The target was sulfite reductase from Alphaproteobacteria, possibly a single domain of it.

Target sequence: MTRRYTPKVVTANRLLAGDAVWLTEDDTWSTDMAEAELIEDEAHAQMRLLHAQSRPHEVVGAYLTDAAPGHDGPRPVHFREEFRTRGPSNRFHGKQAEG

Starting minibinder sequence: SEIEERLEELIEILEEIEREIKTSPKVSEDYIRELREMREEVRKAIGDDPEEIIRVLLKIIRKFKKIKRYANISPRLKRRFYEKMYEIFKLALQ

Predicted starting complex, target first:
């Protein structure tokens, strides 16, 4: 049985606003996944996740999700996570809000 | 206490890592100095409250990530380092 660690980011939803956020290197939550800390080590990722879960006053539902390096920062590798960066799919005529 | 014992063990693992990378002729002295600083930070954290220990651990993992990229550390020592870090983090959060 062989497994390869895939880089991760910590993501969650804001407690009050409910929007998707990603944990940055500076221990802040950003609505821009490109600003997320891309974590290439399993123990590092687990520690960041546990830390995020231990501070429930701003976000809920923190979890690790796969991410890939991108031109401007981490990008999603799963469709569900890509959808979270863009908001509802029924906004075909409007711009995706950031923040 | 249990967390203090685990911190002492982390210091020992960092010492083993330093000894291992010193056998390589290509390792920069900067990385050896970084390992020594990491050990001192861990030592200073012994007896601190859990939030301070967590901050130290987060700093230590960032420094290790850099060293791991440029130094050849055996898989066994890397695993021991990661496992010990995680044990301490869990204890600090309980």
């Amino acid at each position: 049985m062989t497994r390869r660690y895939t880089p991760k980011v910590v993501t969650a939803n804001r407690l009050l606003a409910g929007d998707a956020v990603w944990l940055t290197e500076d221990d802040t939550w950003s609505t821009d996944m490109a600003e997320a800390e891309l974590i290439e080590d399993e123990a590092h990722a687990q520690m960041r996740l546990l830390h995020a879960q231990s501070r429930p006053h701003e976000v809920v539902g923190a979890y690790l999700t796969d991410a890939a390096p991108g031109h401007d920062g981490p990008r999603p590798v799963h469709f569900r996570e890509e959808f979270r960066t863009r908001g509802p799919s029924n906004r075909f005529h409007g711009k995706q809000a950031e923040g | 206490s249990e967390i203090e014992e685990r911190l002492e063990e982390l210091i020992e693992i960092l010492e083993e890592i330093e000894r291992e990378i010193k056998t390589s002729p290509k390792v920069s002295e900067d990385y050896i100095r970084e390992l020594r600083e990491m050990r001192e930070e861990v030592r200073k954290a012994i007896g601190d409250d859990p939030e301070e220990i967590i901050r130290v651990l987060l700093k230590i993992i960032r420094k290790f990530k850099k060293i791991k990229r440029y130094a050849n550390i055996s898989p066994r020592l890397k695993r021991r380092f990661y496992e010990k870090m995680y044990e301490i983090f869990k204890l600090a959060l309980q």

All structures and binding effects described here were predicted by computation, and none was measured.

## Candidate 1

The binder replacements L57->N + F89->I left the modelled interaction essentially unchanged. The first put a polar amide in place of a leucine in helix 3, and the second exchanged an aromatic ring in helix 4 for a branched aliphatic group. Neither this candidate nor the starting design could be placed reliably on the target, so no contacts could be compared. The starting design was kept.

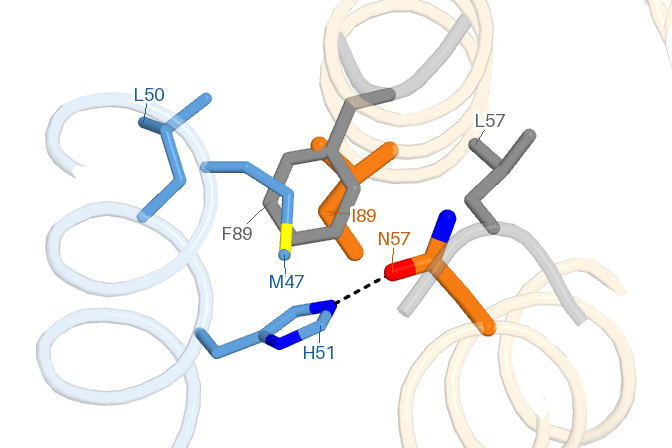
Binder replacements L57->N + F89->I with target M47, L50 and H51, showing old side chains in gray, new ones in orange and target residues in blue. Only one of the repeated predictions is pictured each time, with dashes for its possible hydrogen bonds; the discussion ignores those that don't recur across predictions.

## Candidate 2

M85->Y + F89->L was predicted to weaken binding. Within binder helix 4, a flexible methionine became a bulkier phenol and a phenylalanine became a smaller leucine. The binding geometry remained uncertain, and the loss could not be assigned to either replacement. Both were dropped.

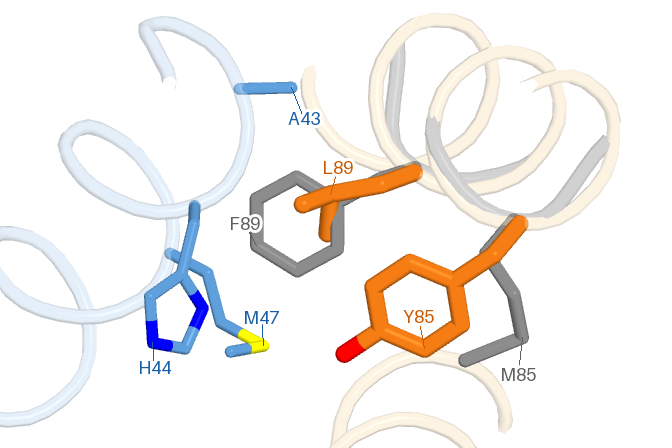
M85->Y + F89->L with target A43, H44 and M47, the old binder superimposed on the new pose.

## Candidate 3

With M85->W alone, the modelled interaction got weaker, and the starting design was retained. No dependable contacts were available to explain this. Together with the preceding candidate, the result suggested that a large aromatic side chain was poorly suited to this position in helix 4.

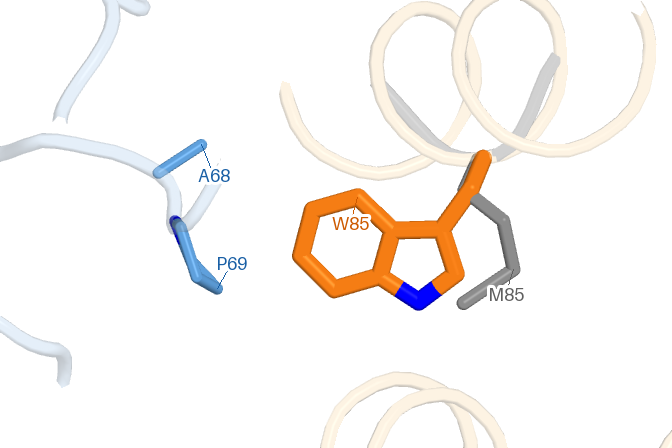
M85->W with target A68 and P69, the old binder superimposed on the new pose.

## Candidate 4

S28->E made no appreciable difference to predicted binding. It gave a binder loop a longer, negatively charged side chain, but the binder still lacked a well-defined position on the target. The replacement was not carried forward.

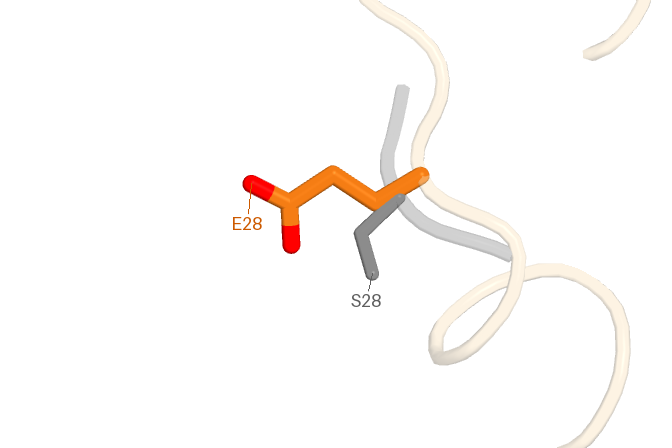
S28->E, with the old binder overlaid on the new pose and no target residue near enough to draw.

## Candidate 5

F89->L + L93->F weakened the modelled interaction and was discarded. The pair effectively moved an aromatic ring one turn toward the end of helix 4 without altering the binder's composition. Placement on the target was uncertain before and after, so the loss had no clear structural explanation.

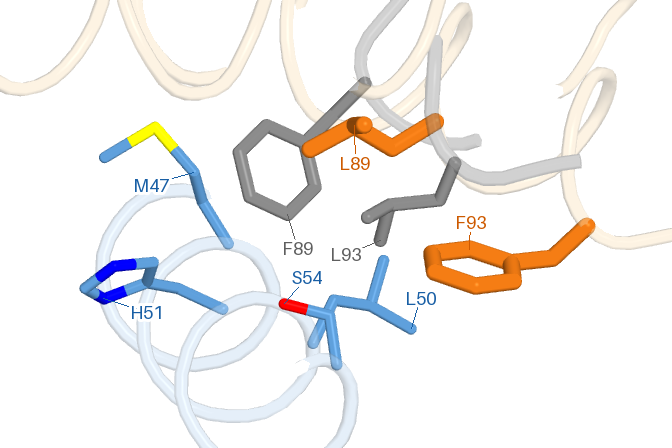
F89->L + L93->F with target M47, L50, H51 and S54.

## Candidate 6

After K68->R, predicted binding stayed about the same. This conservative replacement in a binder loop preserved the positive charge while exchanging an amine for a guanidinium group. It did not settle how the two proteins met, and the starting sequence remained the best design so far.

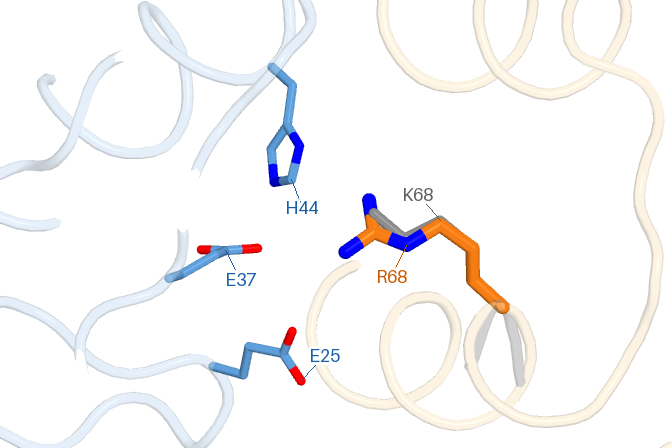
K68->R with target E25, E37 and H44, the old binder overlaid on the new pose.

## Candidate 7

M38->I + R79->H was predicted to strengthen binding, and this candidate became the best design so far. For the first time, the binder took up a well-defined position on the target. Its H79, in helix 4, formed a hydrogen bond with target D41, whose carboxylate is a natural acceptor for an imidazole NH. Binder I38, in helix 2, had no consistent contact with the target. The histidine offered the more direct explanation, but an indirect contribution from the isoleucine could not be excluded. Both replacements were carried forward.

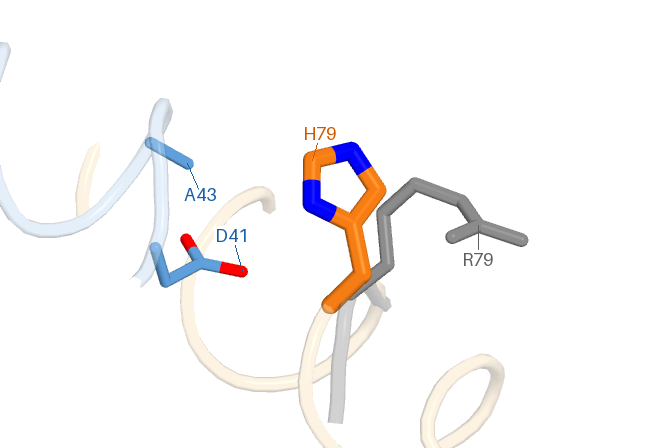
R79->H with target D41 and A43, the old binder superimposed on the new pose.

## Candidate 8

The modelled interaction got weaker with R62->Y + K90->V, and the pair was rejected. In the best design so far, R62 of helix 3 formed a salt bridge with target D27, while K90 of helix 4 rested against target L50. Tyrosine lacks the charge for that bridge, and valine lacks the reach of lysine. Either loss may have mattered, but the candidate could no longer be positioned reliably.

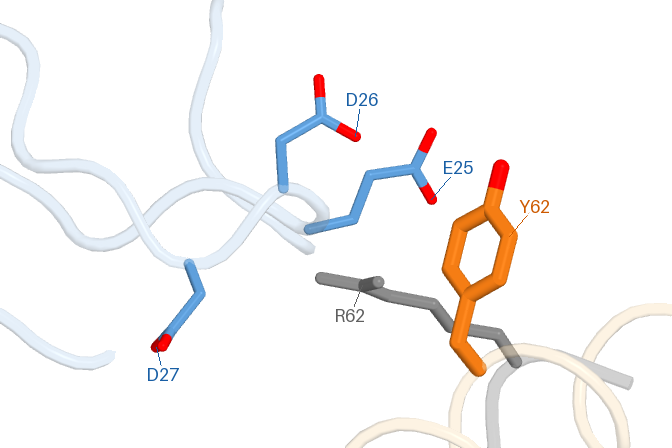
R62->Y with target E25, D26 and D27.

## Candidate 9

Y82->R + K90->S was predicted to weaken binding greatly and was not kept. The ring of Y82, in binder helix 4, had lain against target D41, A43 and H44, and binder K90 against target L50. After the replacements, no trustworthy arrangement of the complex remained. A flexible, charged arginine was probably a poor substitute for the ring, and serine may have been too short to reach target L50, although the two effects were not separated.

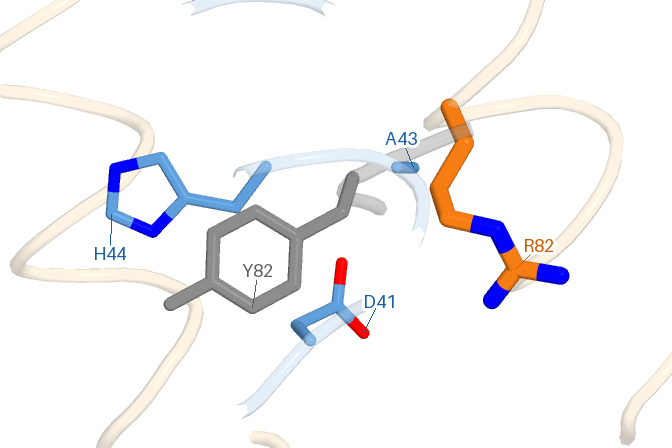
Y82->R with target D41, A43 and H44.

## Candidate 10

On its own, R62->I made the modelled interaction weaker. The salt bridge to target D27 disappeared, and the isoleucine found no lasting contact in its place. As in candidate 8, an uncharged side chain here accompanied a loss, suggesting that this acidic stretch of the target favored a long, positively charged partner. Binder R62 was retained.

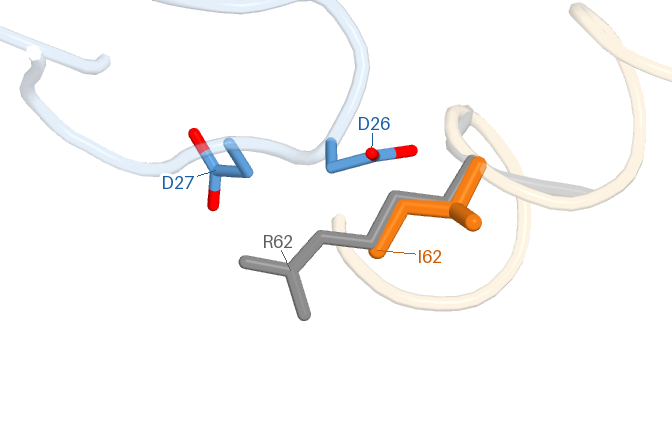
R62->I with target D26 and D27, the old binder overlaid on the new pose.

## Candidate 11

With L58->V + F89->L, the modelled interaction got much stronger, giving a new best design so far. Binder V58, in helix 3, lay against target H51 as the leucine had. Binder L89 met target M47, L50 and H51, the same partners as the phenylalanine.

The unchanged partners did not explain the gain, though smaller hydrophobic side chains may have let the binder sit more snugly against the target helix. Neither replacement could be credited alone, and both were carried forward. F89->L had also appeared in candidates 2 and 5, which were predicted to bind more weakly, so it did not guarantee a gain in every setting.

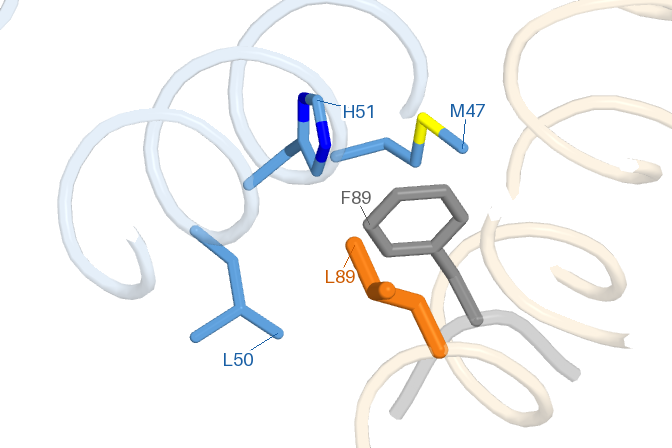
F89->L with target M47, L50 and H51.

## Candidate 12

I61->F + E83->I sharply weakened the modelled interaction and was discarded. Binder I61, in helix 3, had fitted against target H44 and M47. Phenylalanine kept those partners and also reached target R48, but the salt bridge between binder K65 and target E37 was lost. Position 83, in helix 4, only grazed target A43 as either glutamate or isoleucine. The larger ring may have displaced helix 3, although removing the charge at position 83 could also have contributed.

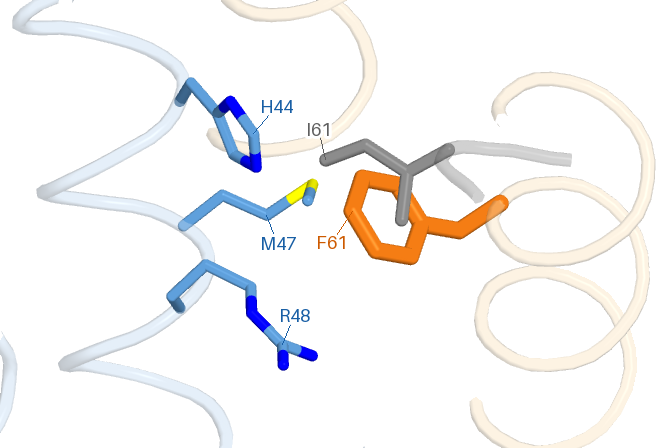
I61->F with target H44, M47 and R48.

## Candidate 13

Predicted binding weakened with I61->A. Alanine no longer reached target H44 and only brushed target M47. Elsewhere, binder K65 lost its salt bridge to target E25 and came near the like charge of target R48, while binder Y82 and K90 lost contact with target D41 and L50, respectively. A new salt bridge from binder R69 to target E25 and contact between binder H79 and target A43 did not make up the difference. The medium-sized isoleucine appeared to help seat the surrounding interface, and it was kept.

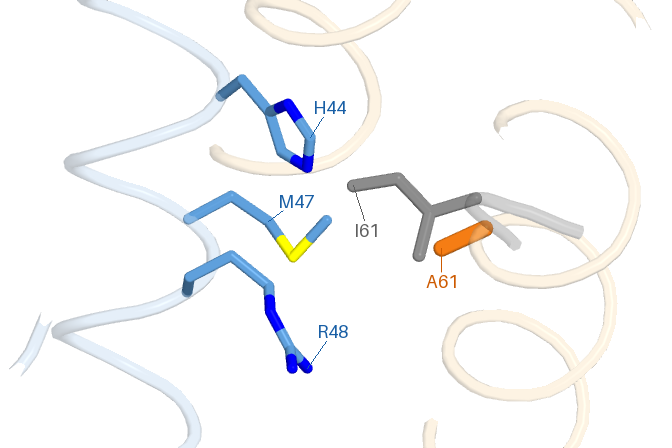
I61->A with target H44, M47 and R48.

## Candidate 14

For Y82->N + E83->W, the prediction was much weaker binding. Binder N82 formed a hydrogen bond with target D41 and still touched target A43, but lacked the tyrosine's contact with target H44. Binder W83 lay against target E42 and A43, where glutamate had only skimmed the latter. Meanwhile, binder H79 lost its hydrogen bond to target D41. The new contacts apparently could not substitute for the tyrosine ring and that bond, and neither replacement was adopted.

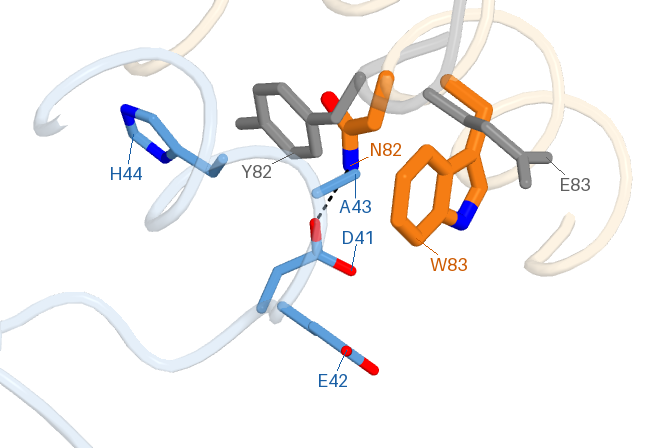
Y82->N + E83->W with target D41, E42, A43 and H44.

## Candidate 15

The modelled interaction became far weaker after L89->R + L93->W. In binder helix 4, L89 had covered target M47, L50 and H51, and L93 had met target L50 and S54. The candidate had no well-defined binding geometry. A charge facing a largely nonpolar patch and a bulky indole one turn away were both plausible causes. The leucines were retained.

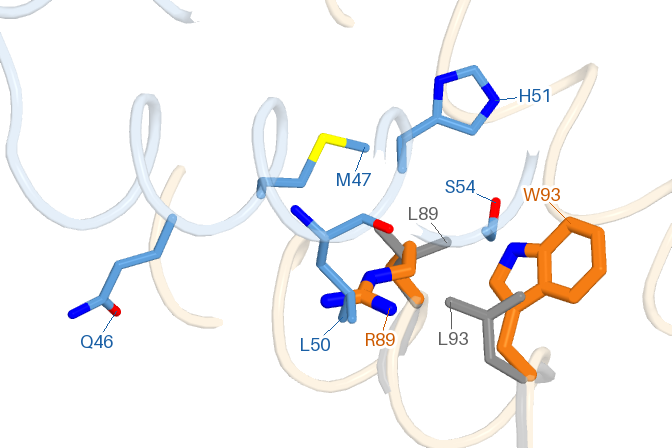
L89->R + L93->W with target Q46, M47, L50, H51 and S54, the candidate superimposed on the earlier design's pose.

## Candidate 16

L89->Y was predicted to weaken binding substantially and was rejected. Tyrosine kept the leucine's contacts with target M47, L50 and H51, and added hydrogen bonds to target H51 and S54. The contacts alone therefore did not account for the loss. Accommodating a larger ring and stripping water from its hydroxyl may have cost more than the hydrogen bonds returned.

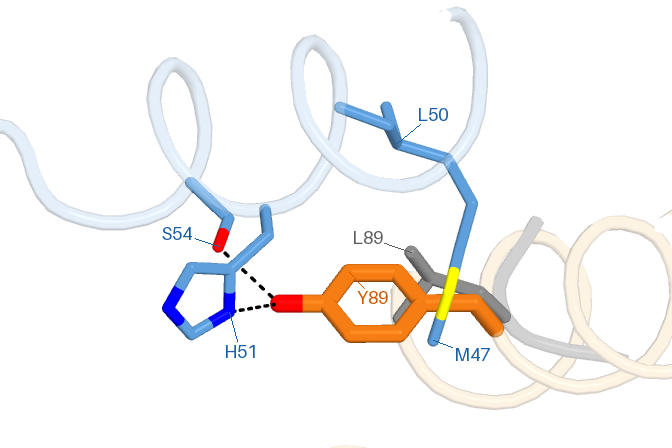
L89->Y with target M47, L50, H51 and S54.

## Candidate 17

K78->Q gave a weaker modelled interaction, so the lysine stayed. Neither side chain at this helix 4 position touched the target consistently, yet the salt bridge between binder K65 and target E25 was lost. Removing a positive charge may have reduced longer-range attraction to the target's acidic residues or shifted the binder, but no direct contact explained the result.

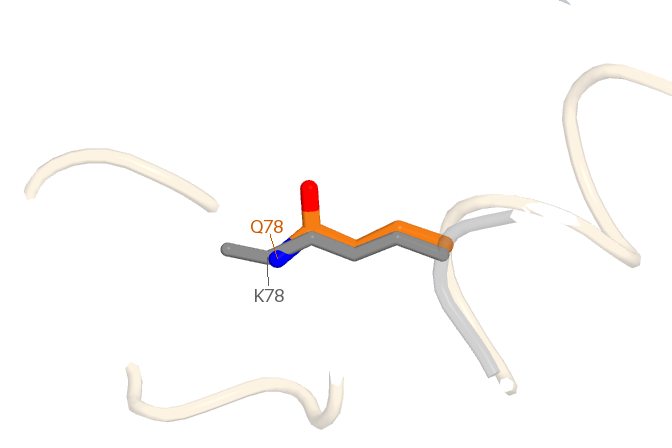
K78->Q, with no target residue near enough to draw.

## Candidate 18

L89->S was predicted to weaken binding and was not carried forward. Serine formed a hydrogen bond with target H51 but gave up the leucine's packing against target M47, L50 and H51. Binder V58 exchanged its contact with target H51 for one with target D27, and binder H79 lost its hydrogen bond to target D41. As with tyrosine, hydrogen bonding at position 89 seemed less useful than a well-fitted nonpolar side chain.

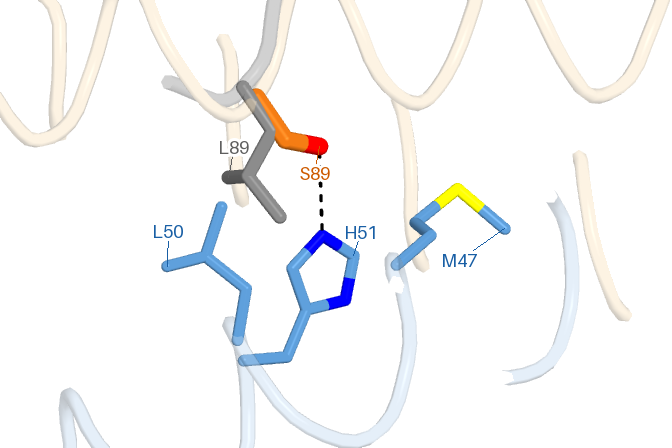
L89->S with target M47, L50 and H51.

## Candidate 19

With M85->A, the modelled interaction got stronger, and the replacement was kept. The methionine in binder helix 4 had pressed against target M47, whereas alanine made only glancing contact. Elsewhere, binder R62 gained packing against target D26, and binder K65 gained a hydrogen bond to the backbone of target L38. Removing bulk opposite target M47 may have allowed helix 3 to settle closer to the target's loops. That reading agreed with the weaker predictions for candidates 2 and 3, which carried large rings at position 85, albeit in the starting background.

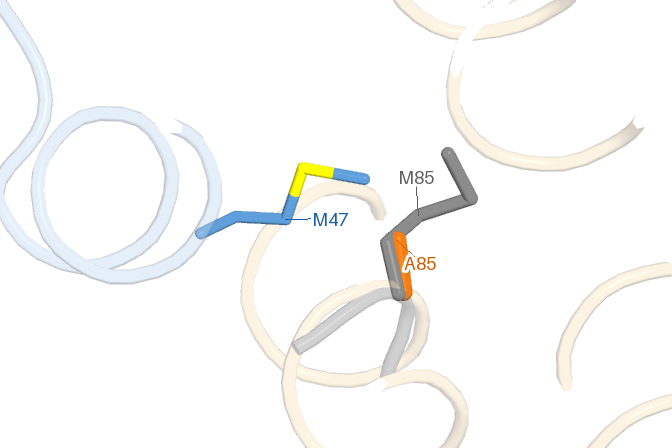
M85->A with target M47.

## The resulting design

Candidate 19 was the best design overall, carrying M38->I + L58->V + R79->H + M85->A + F89->L. It was predicted to bind much more strongly than the starting design, and its interface was modelled with confidence.

Final sequence: SEIEERLEELIEILEEIEREIKTSPKVSEDYIRELREIREEVRKAIGDDPEEIIRVLVKIIRKFKKIKRYANISPRLKHRFYEKAYEILKLALQ

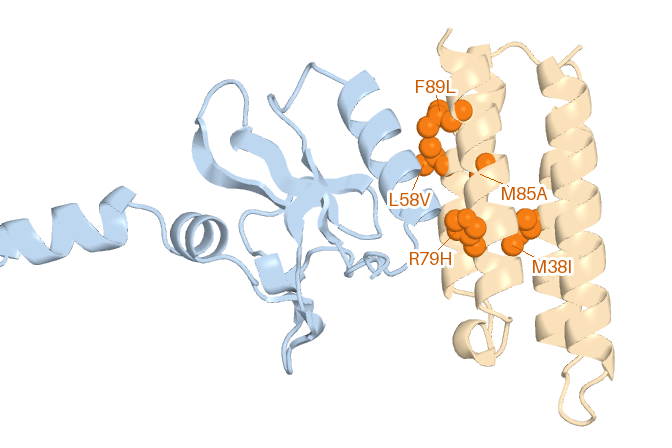
The whole final complex, with the target in pale blue, the binder in pale orange and side chains that differ from the start as orange spheres.

## What the predictions favored

The predictions favored a binder whose helices 3 and 4 presented a closely fitted, mostly nonpolar face to the target helix spanning A43 to S54. Moderate aliphatic side chains suited this face: binder V58 against target H51, I61 against target H44 and M47, L89 against target M47, L50 and H51, and L93 against target L50 and S54. Position 85 did best with a small alanine. Aromatic rings served at binder Y82, over target D41, A43 and H44, and at binder Y86, over target Q46, M47 and L50, although Y86 was never varied. The long side chain of binder K90 also rested on target L50.

Around this face, the predictions favored hydrogen bond donors and positive charges opposite the target's acidic residues. Binder H79 was hydrogen bonded to target D41. Binder R62, earlier paired with target D27, ended in a salt bridge with target D26, as did binder K66. Binder K65 paired with target E25 and E37 and reached the backbone of target L38.

The predictions disfavored removing the positive charge at binder position 62 or 78, shrinking I61 to alanine, placing a large ring at 85, and putting tyrosine or serine at 89. Replacing Y82, or introducing F61, R89 or W93, accompanied large predicted losses, though these were tried only in pairs. Added bulk or new hydrogen bonds were generally not rewarded when they came at the expense of a side chain that already fitted.